Reading a nanobody interface on an ImmA/IrrE metallo-endopeptidase

The surface covered here spans several helices, a strand and neighbouring loops, with hydrophobic side chains lying among charged ones. It belongs to an ImmA/IrrE family metallo-endopeptidase from Microbacteriaceae, and the binder is a 119-residue nanobody. Plausible as they may be, all structures and binding effects below are predictions, not measurements.

Target sequence: MSIHGSRLDDDLLGMFSPTESRIYFDLRLTPIERRSVIAHELGHAYYGHECDNRANERQANIYAARLLIEPEAYARAEVLSSNAHDIADELGVLEILVSTYREHCLHRVGDTTYTDSRMGAGQWLHRFETAPAHA

Starting nanobody: QVQLVESGGGLVQAGGSLRLSCAASGSTSSIARSGWYRQAPGKQRELVATITSGGSTNYADSVKGRFTISRDNAKNTVYLQMNSLKPEDTAVYYCRHWIIVNWRRETYWGQGTQVTVSS

Computed backbone of the complex, before any changes:
Amino acid sequence: MSIHGSRLDDDLLGMFSPTESRIYFDLRLTPIERRSVIAHELGHAYYGHECDNRANERQANIYAARLLIEPEAYARAEVLSSNAHDIADELGVLEILVSTYREHCLHRVGDTTYTDSRMGAGQWLHRFETAPAHA
Amino acid sequence: QVQLVESGGGLVQAGGSLRLSCAASGSTSSIARSGWYRQAPGKQRELVATITSGGSTNYADSVKGRFTISRDNAKNTVYLQMNSLKPEDTAVYYCRHWIIVNWRRETYWGQGTQVTVSS
């Protein structure tokens, strides 16, 4: 697996090439954008995705969110602000990963939201996904 | 889908002030950069000001010190405060957003709002 910076098409931030076992990221990305883009593409590599579809993108987003967002750091950021943009700035990730984390890495029991550990006002139970079978 | 709605334009006397607003709706949570452009009759559209998600600003030389761009992330709104207006500022003002959607960069334009500065 190798990671390369390249000038991609104007609208493309990153891509995973399964045939080359290579991740490309756009050289125009900021450090925060690059971190999030590489984590997303690592998700495609981890799951062995060979095409882009909604399910594969969701898996890659969840992978990146779990890789980059620690439950305790999320809890501290959420106490300061419930705004996804502010949380993303605090955590150094793109907002899509915060939204993904909220939707897929937390769950609600009754009136209380849980993670693996208690967090500020928004207590969330952190979800663990089973690692995929070895290929 | 992102929609941009500008407001705050109108007729104002030279030396006066206006505040333009650009409200964004839809999938706006990943706005990387916003800007204001203007186009006077018979001229090309020109950059007026930009602001990044981190708050870094840039201005055209013709408006430095008179115009201020700002953003309110909670309202998904970008503002252009225009002070000490001159007849040369007369133009249609457009907002522009560079948005990251599904790991791609997309660019959106507003419909434009007329600013007319009378002498």

Residues are numbered sequentially along each chain, not by an antibody scheme. Each round mutates the baseline, the best design so far. The starting nanobody has no reliable modelled pose.

Round 1. The mutations are S to F at position 29 and I to E at 31 in CDR1, with I to F at 100 and R to S at 104 in CDR3. The predicted result is a loss. Neither design docks convincingly, so contacts cannot explain it, and the baseline stays.

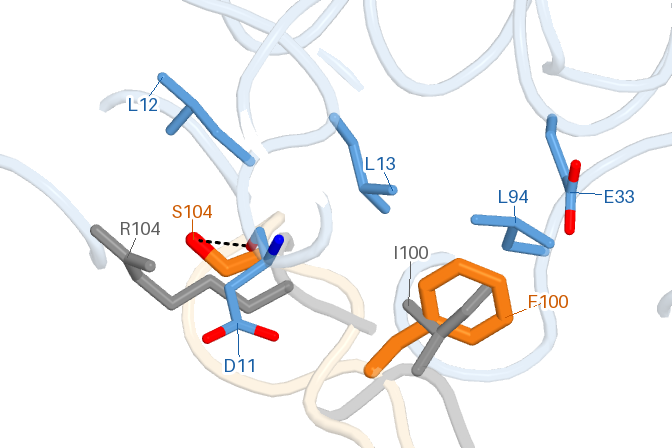
I to F at 100 and R to S at 104 near target D11, L13 and E33, with old side chains gray, new ones orange and target residues blue. The close-ups each come from a single predicted structure, whose polar contacts are dashed; the text counts only contacts that most of the models share.

Round 2. S to P at position 30 and R to P at 104 leave the nanobody a weaker predicted binder. Proline restricts the backbone, but without a trustworthy pose we cannot say whether that matters. Both are dropped.

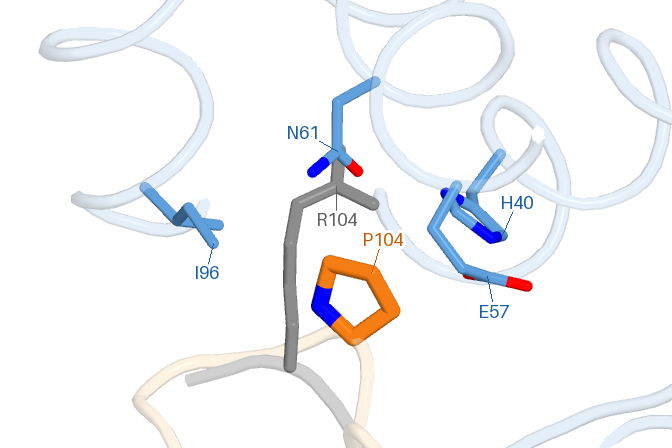
R to P at 104 near target H40, E57 and N61, with the old binder overlaid on the new pose.

Round 3. For this binder, S to N at position 29, A to G at 32, W to V at 103 and R to N at 105 are together expected to hinder binding. The placement is still uncertain, so no cause can be assigned, and the starting design remains the baseline.

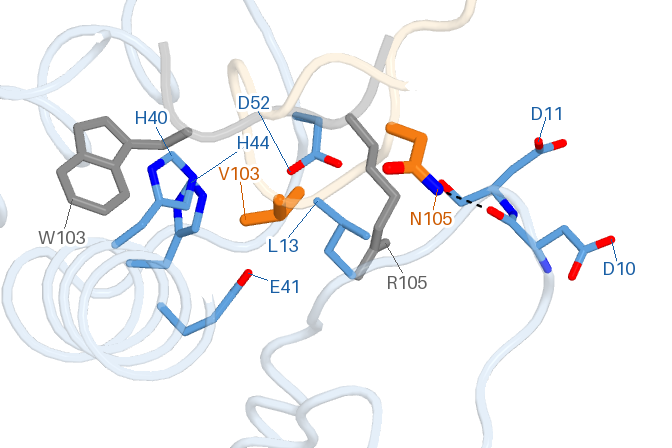
W to V at 103 and R to N at 105 near target D11, L13 and H40, with the old binder overlaid on the new pose.

Round 4. With S to F at position 29 alone, the modelled interface is likely better than the baseline's. A credible pose appears, with the new ring against H85 in a target helix, a plausible aromatic pairing. The same mutation was in round 1, a reminder that a group's outcome says little about each member. This becomes the baseline.

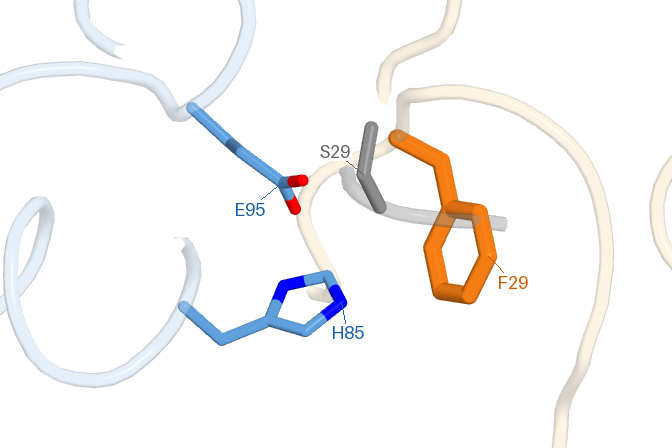
S to F at 29 beside target H85 and E95.

Round 5. Take T to Y at position 28, S to V at 30, I to P at 100 and N to P at 102: predicted binding goes down sharply. In the baseline, binder T28 hydrogen-bonds to target S99, binder S30 to the backbone of target E95, and binder I100 rests on target L13, E33 and L94. The variant has no dependable pose. Lost CDR1 bonds or two prolines distorting CDR3 could be responsible. All four are discarded.

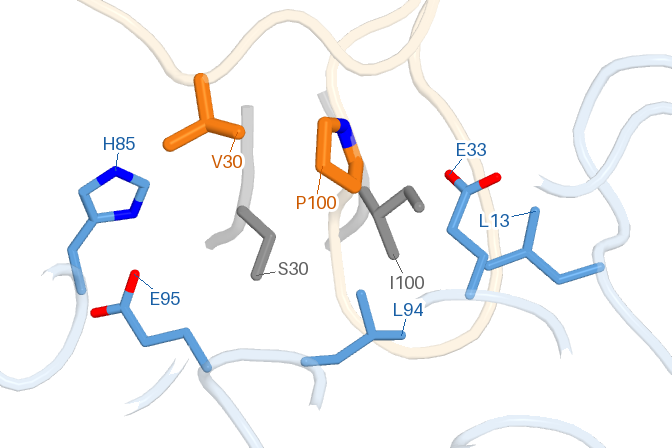
I to P at 100 and S to V at 30 near target L13, L94 and E95.

Round 6. S to N at position 30, A to S at 32, R to F at 104 and R to Y at 105 yield a binder predicted to grip more firmly. The arginines give up salt bridges to target D11 and D26. In exchange, F104 lies against target D11 and L12, while Y105 keeps the backbone bond to D11, adds packing on L12 and hydrogen-bonds to D26. Position 105 also stops placing a positive charge near target R28, though binder R33 now does so.

In CDR1, S32 gains a hydrogen bond to target E33, while binder residues 28 and 30 lose theirs. Aromatics may suit the leucine-bearing loop better than arginines, but the credit is shared. All four carry forward.

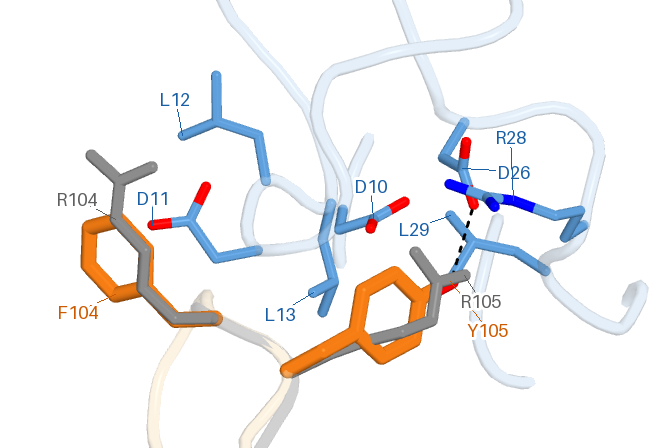
R to Y at 105 and R to F at 104 among target D11, L12, L13, D26 and R28.

Round 7. The predicted verdict on W to Q at position 103 is a large loss. The tryptophan nestles among target S36, V37, H40, L94, I96 and L97 and hydrogen-bonds to H40 and N61. With glutamine, no reliable pose remains. Glutamine can form hydrogen bonds but lacks the broad ring, so this single mutation suggests that filling the largely hydrophobic pocket anchors the complex. W103 stays.

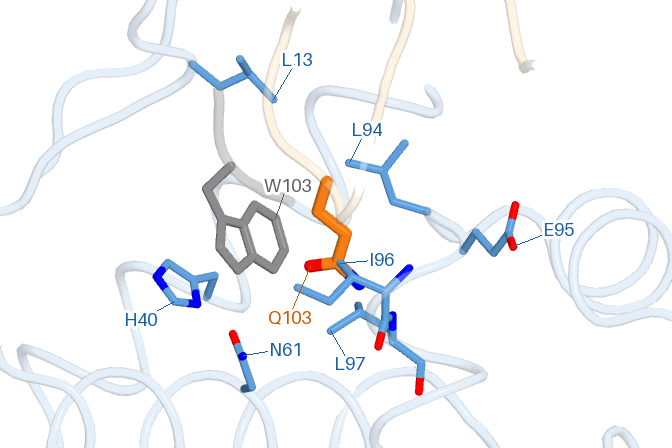
W to Q at 103 near target H40, N61, L94 and L97, with the variant overlaid on the earlier pose.

Round 8. F to K at position 29, S to T at 32, W to L at 103 and F to G at 104 leave a much weaker binder in the prediction. Three aromatic contacts are removed, and the pose again becomes uncertain. Leucine may be too small to replace W103, though the other mutations cloud that reading. None is kept.

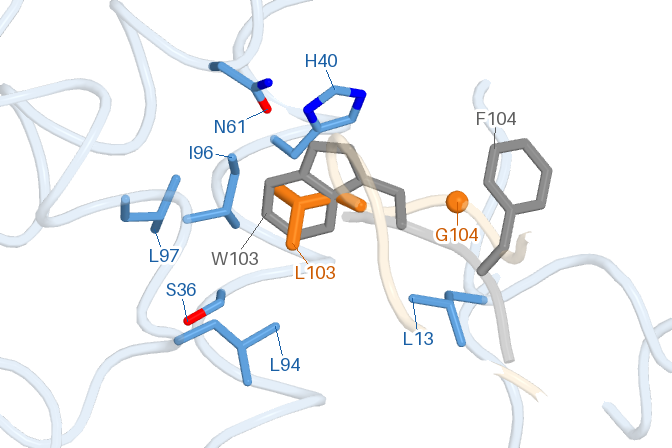
W to L at 103 and F to G at 104 near target L13, H40 and L94.

Round 9. R to F at position 96, at the base of CDR3, is expected to hinder binding. Neither side chain touches the target consistently. Elsewhere, binder F29 leaves target H85 and binder Y105 loses its bond to target D26, although new contacts form with target R28 and L94. The effect is probably indirect, perhaps through loop shape. The baseline holds.

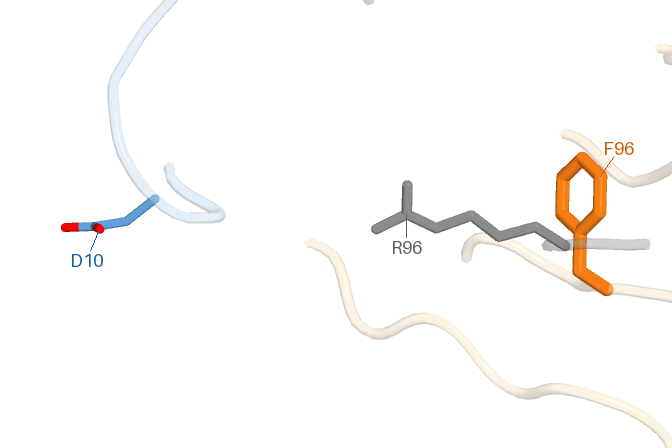
R to F at 96, shown with target D10.

Round 10. With F to L at position 29 and S to L at 53 in CDR2, the computed interface is likely far worse than the baseline's. The leucine at 29 no longer holds against target H85, and the one at 53 only grazes target T30 and E33, as serine did. These modest changes do not fully explain the drop. Both are set aside.

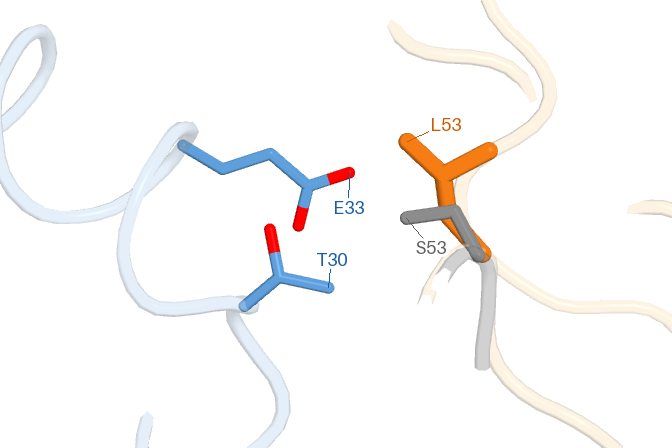
S to L at 53 beside target T30 and E33.

Round 11. After F to S at position 29 and F to H at 104, predicted binding stays about level. Serine still touches target H85 and adds a hydrogen bond to target E95, while histidine covers target D11 and L12 as phenylalanine did. So F29 appears replaceable in this setting, although the two mutations could offset each other. The baseline is unchanged.

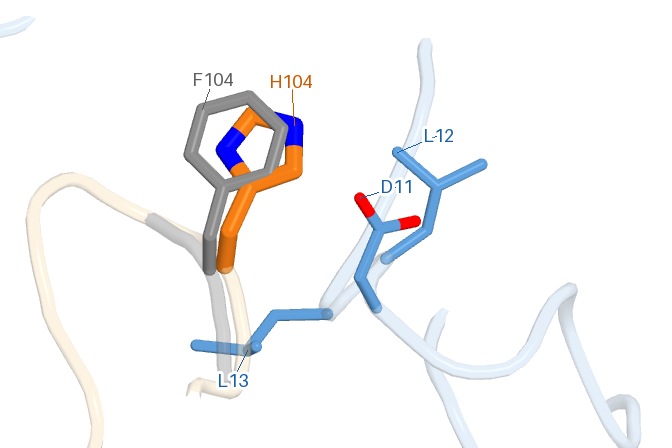
F to H at 104 beside target D11, L12 and L13.

Round 12. T to R at position 52 and G to D at 54 give a firmer modelled grip. Both old CDR2 residues merely brushed target T30, and both new ones press against it. R52 also reaches the backbone of target R28 and L29, where its long side chain can donate hydrogen bonds to carbonyls. Binder S53 gains a bond to target E33. CDR2 now looks properly engaged, and the pair joins the baseline.

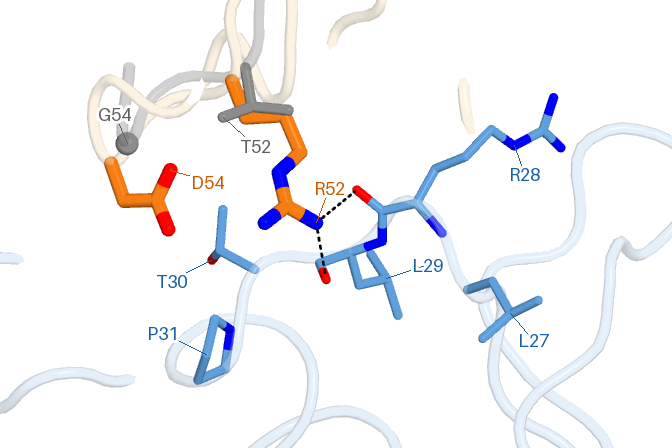
T to R at 52 and G to D at 54 along target R28, L29 and T30.

Round 13. For S to E at position 32, R to N at 52, S to T at 53 and Y to R at 105, the prediction is a large loss. E32 trades a hydrogen bond for a negative charge beside target E33, and CDR2 loses its steady contacts. R105 regains the salt bridge to target D26 but again sits near target R28. Repulsion and lost bonds probably both contribute. The baseline stands.

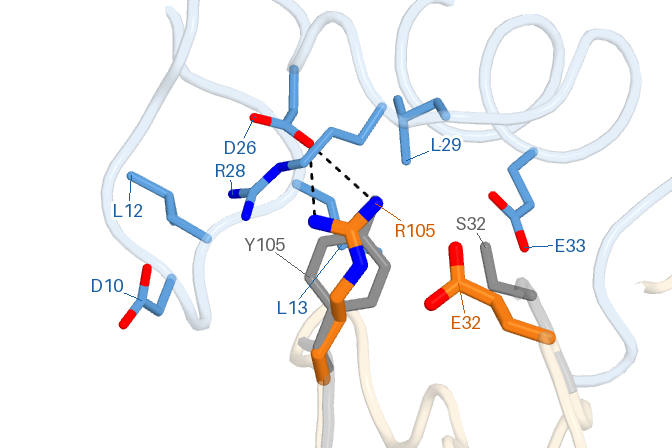
Y to R at 105 and S to E at 32 near target D26, R28 and E33.

Round 14. F to Y at position 29 and S to Y at 32 leave the nanobody a far weaker predicted binder. By now position 29 only skims target H85, with either ring. Y32 packs against target E33 and L94 but loses serine's hydrogen bond, making it the likelier, though unproven, cause. Neither is retained.

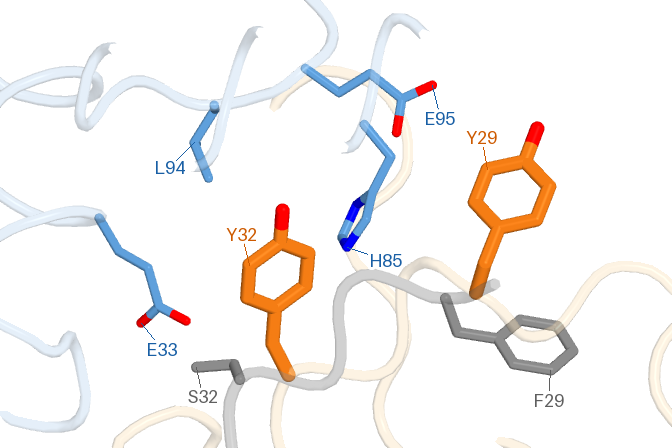
S to Y at 32 and F to Y at 29 near target E33, H85 and L94.

Round 15. S to H at position 53 and Y to F at 105 are predicted to hinder binding severely. H53 loses the bond to target E33. F105 keeps much of its packing but has no hydroxyl to offer target D26, and binder R52 loses both bonds to the target backbone. These polar links seem important, though their shares cannot be separated. The baseline stays.

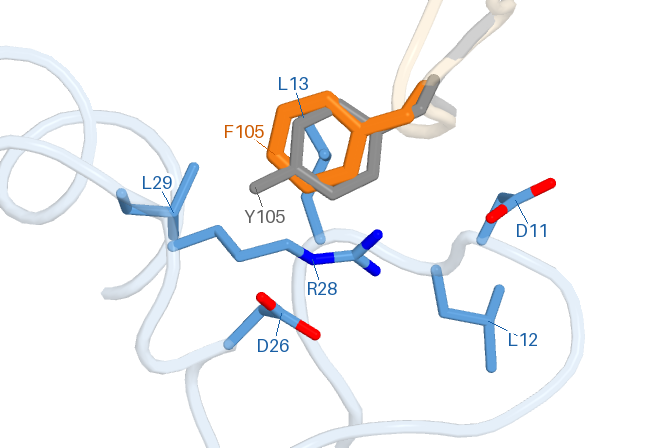
Y to F at 105 among target D11, L13, D26 and R28.

Round 16. With D to F at position 54, the modelled interface is likely much worse than the baseline's. Both residues lie against target T30, but binder S53 loses its bond to target E33 and binder Y105 slips off target L29. The bulky ring may shift CDR2, which could explain why it fails where aspartate fits. D54 is kept.

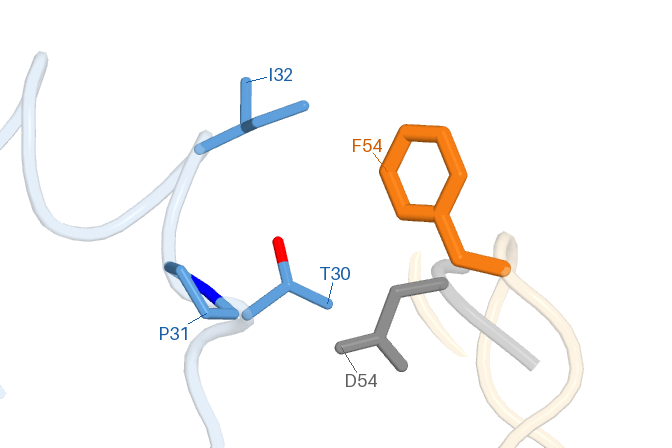
D to F at 54 beside target T30, P31 and I32.

The best design is that of round 12, combining the mutations from rounds 4, 6 and 12. It has a confident modelled interface and is predicted to bind far better than the start.

Final nanobody: QVQLVESGGGLVQAGGSLRLSCAASGSTFNISRSGWYRQAPGKQRELVATIRSDGSTNYADSVKGRFTISRDNAKNTVYLQMNSLKPEDTAVYYCRHWIIVNWFYETYWGQGTQVTVSS

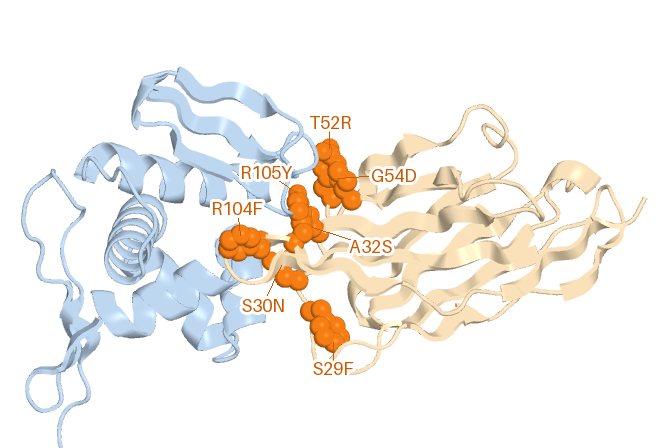
The final complex, with the target pale blue, the binder pale orange and side chains that differ from the start as orange spheres.

The predictions favor a CDR3 with tryptophan at 103 filling the pocket around target H40, L94 and L97, supported by I100 on target L13 and L94. They favor a ring at 104 over target D11 and L12, and tyrosine at 105 combining packing with a bond to target D26. Target E33 is best met by small hydroxyl side chains at binder 32 and 53, and the target's R28 to T30 loop by R52 alongside D54. Position 29 helps establish the pose but contributes little contact in the end.

Avoid shrinking W103 or placing phenylalanine at 54 or 96, each disfavored on its own. Grouped mutations argue more tentatively against prolines in CDR3, bulk at 32 or 53, an acid facing target E33, and loss of the hydroxyl at 105.